The target is the bacterial endoribonuclease YbeY.

Target sequence: MKLVIQNVSGQRLPGKTSAILNKIFNKFFSKKLKEITVRFVSDRQMIELNGQFKNKKYSTDVLAFDSGDIAVCIDAAKRQCRELKHSLRRELLHLAVHGLLHIEGMSDDTEKKRELMNIKTEKLLDASASR

Starting minibinder: SDIYAALFFALLGLIPLIIKVKAEEGEELTQEEAVREIAQEMEGMSLDDLIRYLERLLKAARELGDEEAIRQVKRHLRYARRKQQ

Predicted complex (target, then binder):
Amino acid sequence: MKLVIQNVSGQRLPGKTSAILNKIFNKFFSKKLKEITVRFVSDRQMIELNGQFKNKKYSTDVLAFDSGDIAVCIDAAKRQCRELKHSLRRELLHLAVHGLLHIEGMSDDTEKKRELMNIKTEKLLDASASR
Amino acid sequence: SDIYAALFFALLGLIPLIIKVKAEEGEELTQEEAVREIAQEMEGMSLDDLIRYLERLLKAARELGDEEAIRQVKRHLRYARRKQQ
Repeated sequence: MKLVIQNVSGQRLPGKTSAILNKIFNKFFSKKLKEITVRFVSDRQMIELNGQFKNKKYSTDVLAFDSGDIAVCIDAAKRQCRELKHSLRRELLHLAVHGLLHIEGMSDDTEKKRELMNIKTEKLLDASASR
Repeated sequence: SDIYAALFFALLGLIPLIIKVKAEEGEELTQEEAVREIAQEMEGMSLDDLIRYLERLLKAARELGDEEAIRQVKRHLRYARRKQQ
């Protein structure tokens, strides 16, 4: 099972972001998930999406599709990491893992489900950092 | 329901291939110009049009011998064709 990581945002990722994401995927997701791509994008690219599909508003931080594609907005992560007092790398990984859990079948359509997903996401991040 | 959004982001992952194809047609694009053009072109496309567009990209990827692009376009074609049914 292979994770593809692409950065089409025009901005540099914090060091080790891709390496850590690969480790998380291989440890926790690679047995269940196939053909997954995590793609880092910009605000401008998210704006192009929302302008294209005027009748629907998409999340501006992370999107996960049943194609196995996950889009993570670097600019949204920058804003959120300041509010949450996390590193940018931590926030990017949080959004990517959130997308992976969505594809795996977790939902976040209620406040309780969002809390459970956030808790699971943080546990997976912590387990990877403890190496 | 979010087929077009999924395919928009799929095409973002193929921008280097798209830029090469456009350059052979005489159009030089920056990455940001390619993103805007993809969004504009998709606005007028049916799912059948998108499948035909992906088929053109597959042919181009094969001509270039770009194995990763071939793998990705085939994946996106399988997705689009599944959704057409």

All structures and binding changes here come from a model's predictions for each variant, not from measurements.

## Mutant 1

In the Val35→Leu, Arg71→Lys, Arg75→Gln variant, the binder's predicted hold on the target is weaker. Arg75, on binder helix 4, forms a salt bridge with target Asp69 and hydrogen bonds to the backbone of Glu35, Ser67 and Gly68. The shorter, neutral glutamine keeps only the Glu35 contacts. That loss probably outweighs Leu35's new packing on target Gln45 and Glu48, and the relief of a charge repulsion between position 71 and target Lys2.

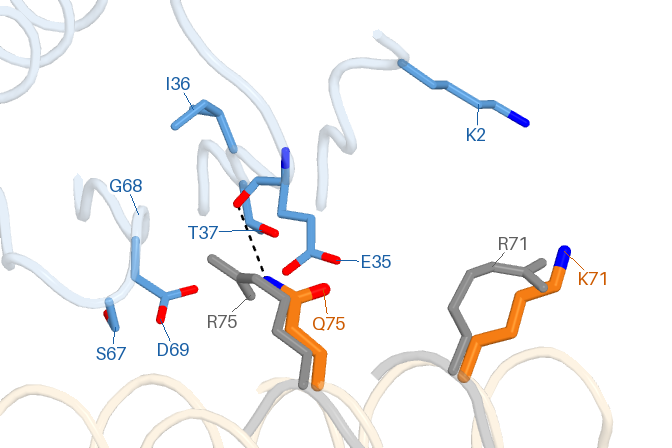
Arg75→Gln and Arg71→Lys near target Lys2, Glu35 and Asp69, with old side chains gray, new ones orange and target residues blue. Only one of the repeated predictions is pictured each time, with dashes for its possible hydrogen bonds; the description keeps to bonds found in a majority of the models.

## Mutant 2

Phe8→Arg, Leu12→Lys and Arg75→Lys, when placed in the baseline, shift predicted binding unfavorably. On binder helix 1, Arg8 trades the ring's packing on target Glu48 and Leu49 for contact with Gln52, while Lys12 leaves target Gln45 to pair with Glu48. Lys75 keeps the bridge to target Asp69 but loses the Ser67 bond. The binder also shifts position, suggesting that charge is a poor replacement for helix 1's nonpolar packing.

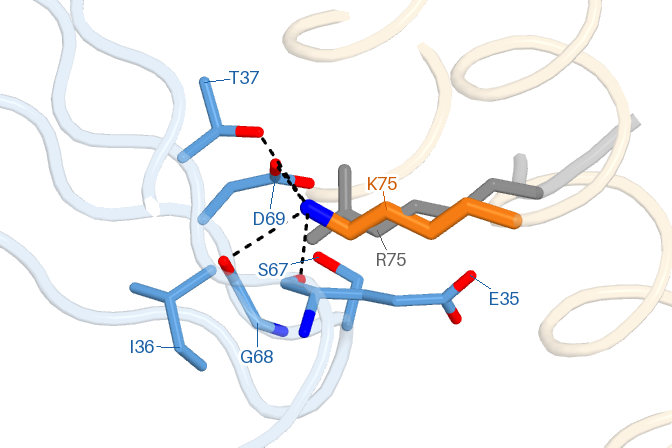
Arg75→Lys beside target Glu35, Thr37, Gly68 and Asp69.

## Mutant 3

Here Val35→Asn with Glu43→Lys raises predicted binding. Both sit on binder helix 2, where the old residues only graze the target. Asn35 hydrogen bonds to target Gln45, which valine's side chain cannot do, and Lys43 lies against target Gln52. Either contact could explain the gain, which comes despite the loss of binder Gln31's bond to the backbone of target Val8. This mutant becomes the baseline.

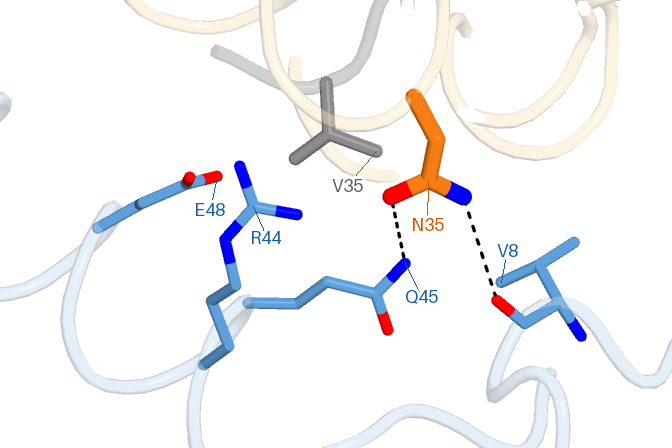
Val35→Asn near target Arg44, Gln45 and Glu48.

## Mutant 4

Bottom line on Ala6→Leu, Phe9→Ile and His76→Phe: much poorer predicted binding. Binder Phe9 fills a hydrophobic patch formed by target Val41, Met46, Leu49, Leu63, Phe65 and Ala71. Isoleucine reaches only Phe65 and Ala71 of these, plus Arg39. Leu6 extends beyond target Phe65 to polar Ser67 and Asp69, a likely mismatch for a greasy side chain. Position 76 remains at the fringe of the interface.

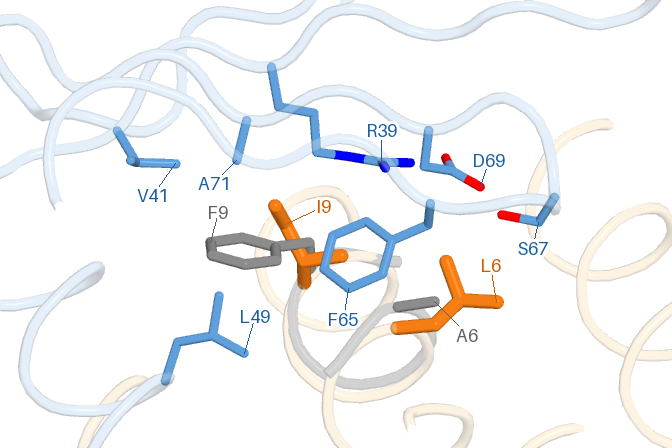
Phe9→Ile and Ala6→Leu among target Arg39, Leu49, Phe65, Ser67 and Asp69.

## Mutant 5

Model output for Ala6→Tyr, Lys43→Val and Arg75→Leu: severely impaired binding to the target. The model cannot place this binder reliably, so there are no new contacts to read. Leucine cannot reproduce Arg75's polar bonds, and tyrosine may be too bulky where alanine meets target Phe65.

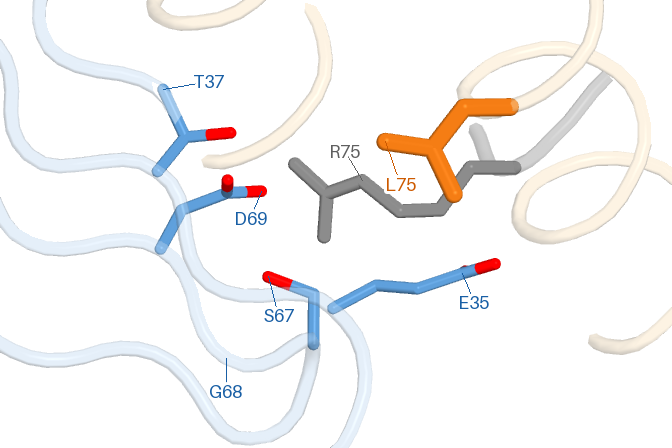
Arg75→Leu with target Glu35, Thr37, Ser67, Gly68 and Asp69.

## Mutant 6

With Asp2→Pro, Phe9→Leu and Arg62→Glu, predicted target binding is enhanced. Pro2 gives up aspartate's salt bridge to target Lys56 and hydrogen bond to Tyr58, but binder Ser1 now makes a backbone-to-backbone bond with target Phe53. Leu9 packs on target Arg39, Leu49, Phe65, Asp69 and Ala71, while binder Gln72 gains a bond to Arg39. Position 62, on helix 3, makes no lasting target contact either way.

A smaller side chain at 9 may let the binder settle better, though no substitution is isolated. All three carry forward into the new baseline.

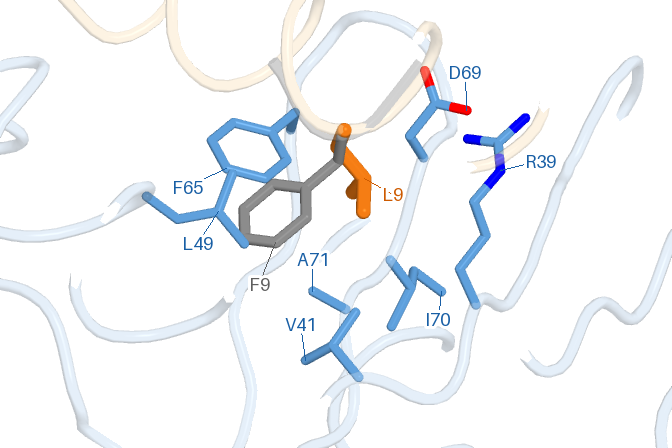
Phe9→Leu among target Arg39, Leu49, Phe65, Asp69 and Ala71.

## Mutant 7

In the Met42→Glu, Arg75→Ser variant, the modelled hold on the target is far weaker. Serine only brushes target Glu35, leaving none of arginine's bonds. On helix 2, Met42 packs on target Phe53, whereas charged Glu42 does not. Binder Ser1, Tyr4 and Phe8 also let go of Phe53, so two separate anchors appear to suffer.

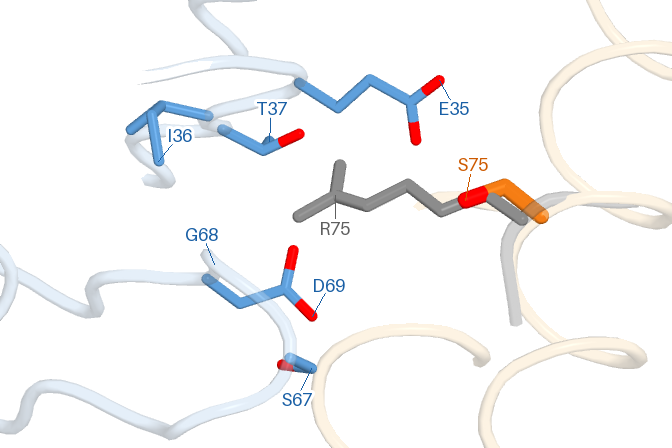
Arg75→Ser near target Glu35, Ser67, Gly68 and Asp69.

## Mutant 8

Adding Ala10→Val, Lys43→Phe and Glu68→Asp to the baseline shifts predicted binding sharply for the worse. Phe43 loses most of lysine's contact with target Gln52, Val10 grazes target Arg39 and Asp69, and Asp68 loses a faint contact with target Val4. These small changes hardly explain the drop, although binder Tyr4 and Phe8 also come off target Phe53.

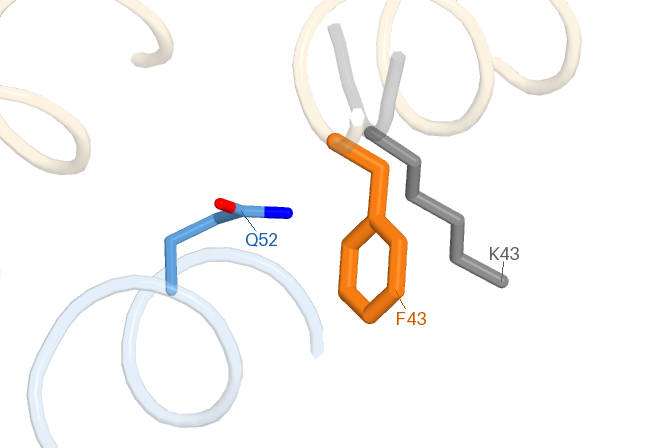
Lys43→Phe beside target Gln52.

## Mutant 9

Here Ala5→Asp, Ala6→Leu and Glu68→Leu greatly lower predicted binding. Asp5 presses a carboxylate against target Leu49 and Phe65, a nonpolar surface that probably suits alanine better. Leu6 again spreads onto target Ser67 and Asp69. Leu68 gains packing on target Val4, but binder Ser1 and Phe8 lose target Phe53.

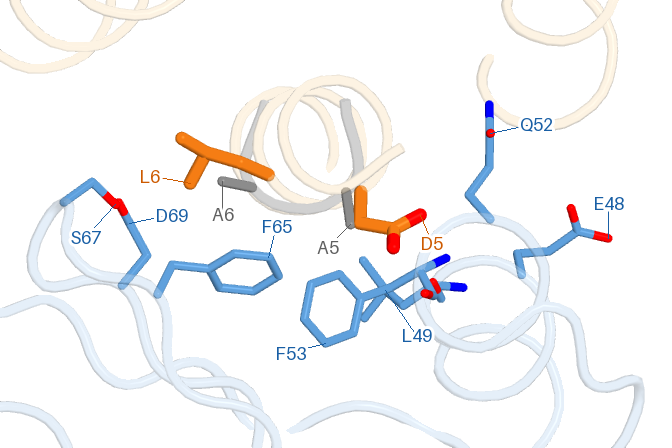
Ala5→Asp and Ala6→Leu near target Leu49, Phe65, Ser67 and Asp69.

## Mutant 10

Bottom line on Ala10→Asp, Glu68→Asp and Arg75→Ile: far poorer predicted binding. No dependable binding arrangement emerges. Isoleucine has neither the charge nor the hydrogen bond donors that Arg75 uses around target Asp69. That is a plausible cause, though the two new aspartates may contribute.

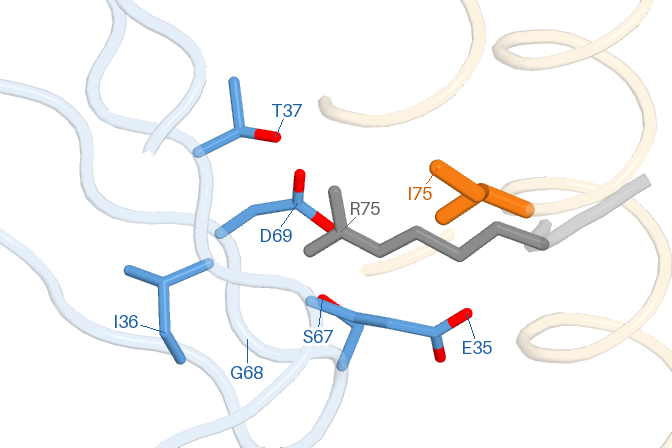
Arg75→Ile, with the mutant overlaid on the baseline's pose, near target Glu35, Thr37 and Asp69.

## Mutant 11

Model output for Phe8→Tyr with Gly13→Glu: heavily impaired binding to the target. The binder's placement is again uncertain. In the baseline, Phe8 packs on target Glu48, Leu49 and Phe53, and Gly13 lies just off target Gln6, Val8 and Arg39. Either the added hydroxyl or a full side chain in place of glycine could crowd the interface.

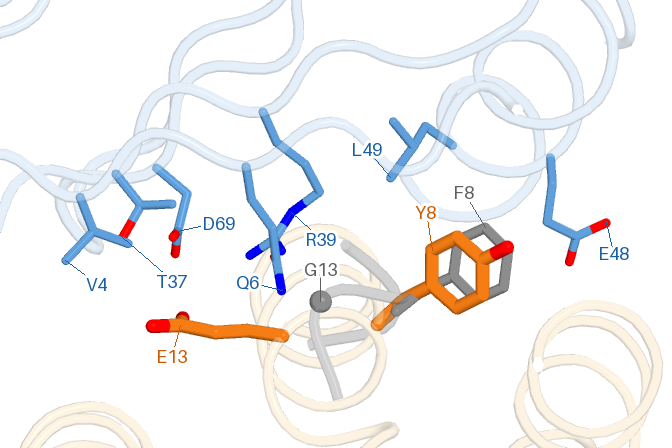
Phe8→Tyr and Gly13→Glu with target Gln6, Arg39, Glu48 and Leu49.

## Mutant 12

With Leu9→Phe, Leu12→Asn and Gln40→Lys, predicted target binding is greatly diminished. The restored Phe9 keeps leucine's partners and adds target Ile70 and a backbone bond to Arg39. Asn12, however, loses leucine's packing on target Gln45, and Lys40 loses a slight contact with Gln52. Binder Asn35, Ala39 and Lys43 also release target Gln45 and Gln52. Since earlier baselines accommodate Phe9, this loosening along the target helix may matter more.

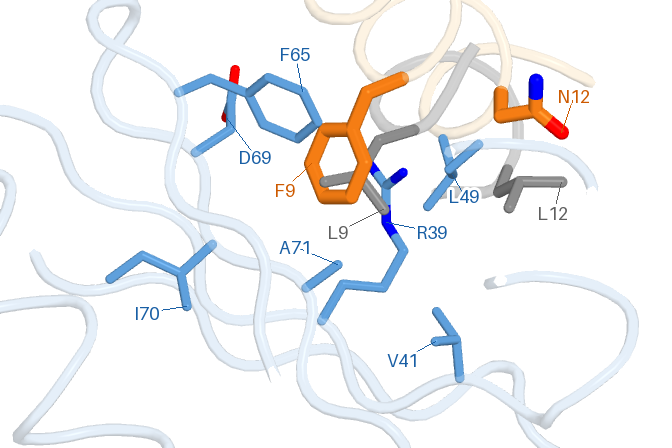
Leu9→Phe and Leu12→Asn with target Arg39, Leu49, Phe65 and Ile70.

## Mutant 13

In the Leu9→Met, Glu68→Tyr, Tyr79→His variant, the predicted hold on the target is much weaker. The model settles on no trustworthy complex. The substitutions alter both the central hydrophobic contact at 9 and helix 4, where Tyr79 hydrogen bonds to target Asp66 and packs on Asp66 and Ser67. Their effects cannot be separated.

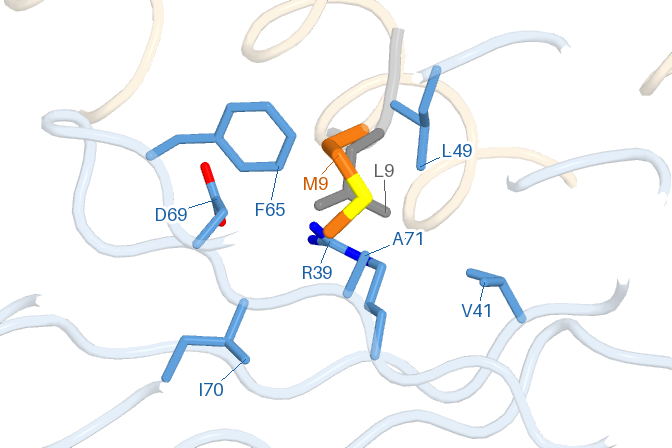
Leu9→Met with target Arg39, Leu49, Phe65 and Ala71.

## Mutant 14

Ala6→Gln, Ala39→Leu and Gln72→His, placed in the baseline, shift predicted binding very unfavorably. Gln6 adds hydrogen bonds to target Ser67 and Asp69. But His72 loses glutamine's bonds to target Thr37 and Arg39, and Leu39 packs on target Glu48 while losing alanine's backbone bond to Gln52. Binder Met42 also leaves target Phe53. Larger side chains at 6 and 39 may prop the surfaces apart even while making contacts of their own.

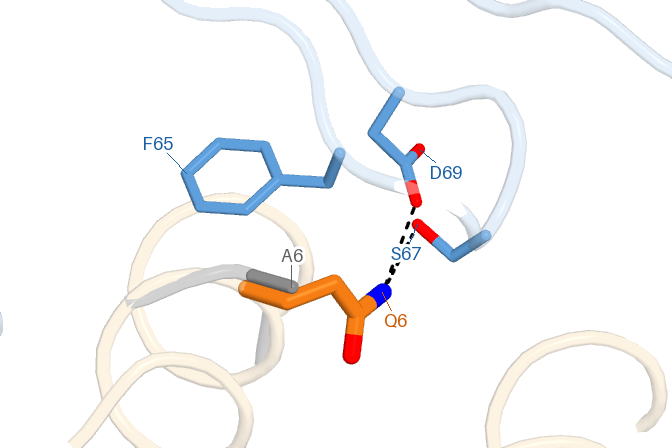
Ala6→Gln beside target Phe65, Ser67 and Asp69.

## Mutant 15

Here Gln31→Pro, Lys43→Arg and Arg56→Lys keep predicted binding about steady. Arg43 exchanges lysine's packing on target Gln52 for a glancing contact with Glu48, while binder positions 31 and 56 have little or no contact to lose. Target Phe53 now rests on binder Pro2 and Ala5 instead of Tyr4 and Phe8, which may compensate. The baseline is unchanged.

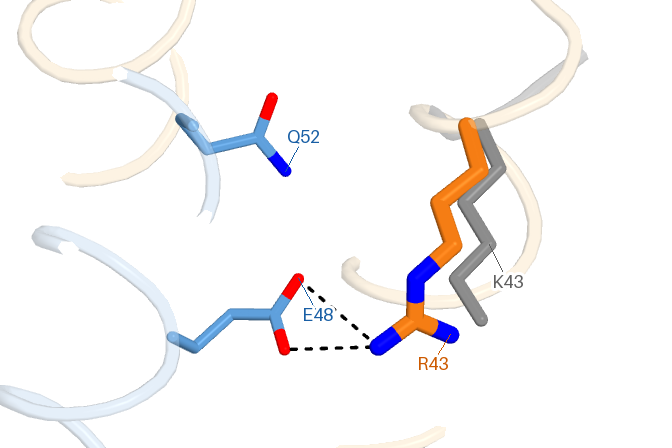
Lys43→Arg near target Glu48 and Gln52.

## Mutant 16

Bottom line on Ala6→Glu with Tyr79→His: much poorer predicted binding. Glu6 still packs on target Phe65 but brings bulk and negative charge toward an already acidic stretch. The shorter His79 keeps target Ser67 and loses Asp66. Binder Ala39, Gln72 and Arg75 each drop a hydrogen bond too, suggesting that the disturbance spreads.

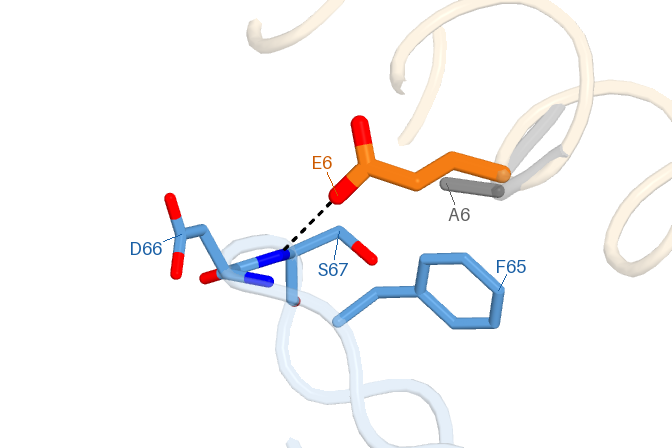
Ala6→Glu beside target Phe65, Asp66 and Ser67.

## Mutant 17

Model output for Ala10→Trp with Gln40→Thr: strongly impaired binding to the target. Ala10 only skims target Arg39, whereas Trp10 packs on target Ser67 and Asp69 and hydrogen bonds to the latter. Thr40 loses a marginal contact with target Gln52. The contacts around target Phe53 rearrange, but much as in mutant 15, so they do not explain the drop. The large indole may simply be a poor fit beside the target residues that binder Arg75 uses.

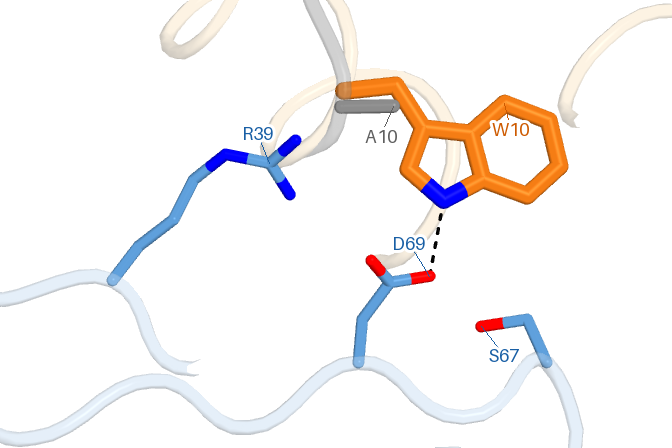
Ala10→Trp near target Arg39, Ser67 and Asp69.

## Mutant 18

With Tyr79→Phe and Lys83→Met, predicted target binding is sharply diminished. Phe79 still packs on target Ser67 but lacks the hydroxyl to bond with Asp66, and neutral Met83 loses lysine's salt bridge to that same aspartate. Binder His76 also loses target Asp69. Both substitutions strip a polar partner from Asp66, which points to this loop residue as an important anchor.

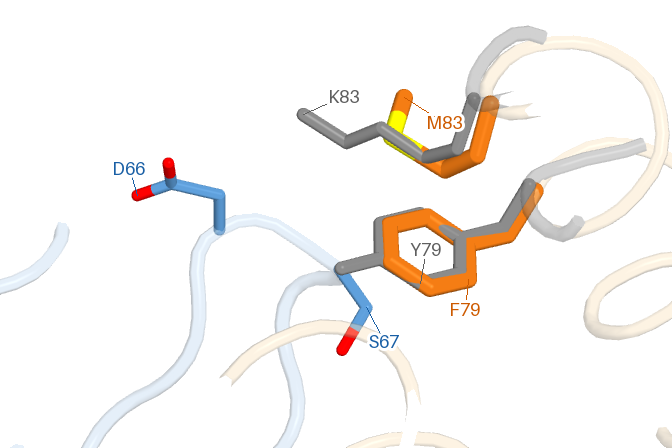
Tyr79→Phe and Lys83→Met beside target Asp66 and Ser67.

## The final design and what the predictions favor

The best design is mutant 6, with far better predicted binding than the start and a confidently modelled interface. It carries Asp2→Pro, Phe9→Leu, Val35→Asn, Glu43→Lys and Arg62→Glu.

Final sequence: SPIYAALFLALLGLIPLIIKVKAEEGEELTQEEANREIAQEMKGMSLDDLIRYLERLLKAAEELGDEEAIRQVKRHLRYARRKQQ

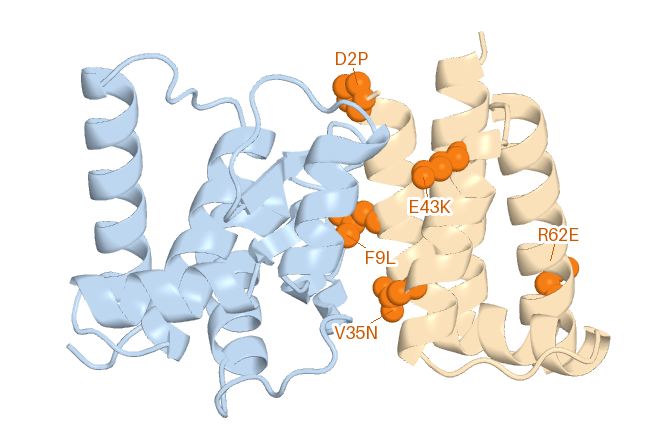
The final complex, with the target pale blue, the binder pale orange and side chains that differ from the start as orange spheres.

Every mutant combines substitutions, so preferences at single positions remain inferences. On binder helix 1, the predictions favor nonpolar packing: Leu9 against target Leu49, Phe65 and Ala71, Phe8 against Leu49 and Phe53, and Leu12 against Gln45. Small residues suit binder positions 5, 6 and 10, and possibly 13. Every mutant that enlarges one of them fares much worse, even when it gains contacts.

On helix 2, the predictions favor Asn35 bonding to target Gln45, Met42 packing on Phe53, and a long basic residue at 43, lysine or arginine, near Gln52 and Glu48.

On helix 4, they favor hydrogen bond donors and positive charge. Arg75 ties together target Asp69, Thr37 and the nearby backbone, and no mutant replacing it matches its baseline, even with lysine. Gln72 bonds to target Thr37 and Arg39, His76 to Asp69, and Tyr79 and Lys83 to Asp66, while Arg78 pairs with Glu35.

The changes to avoid are bulk at helix 1's small positions, charge against the target's hydrophobic surface, and removal of the polar partners of target Asp66 and Asp69.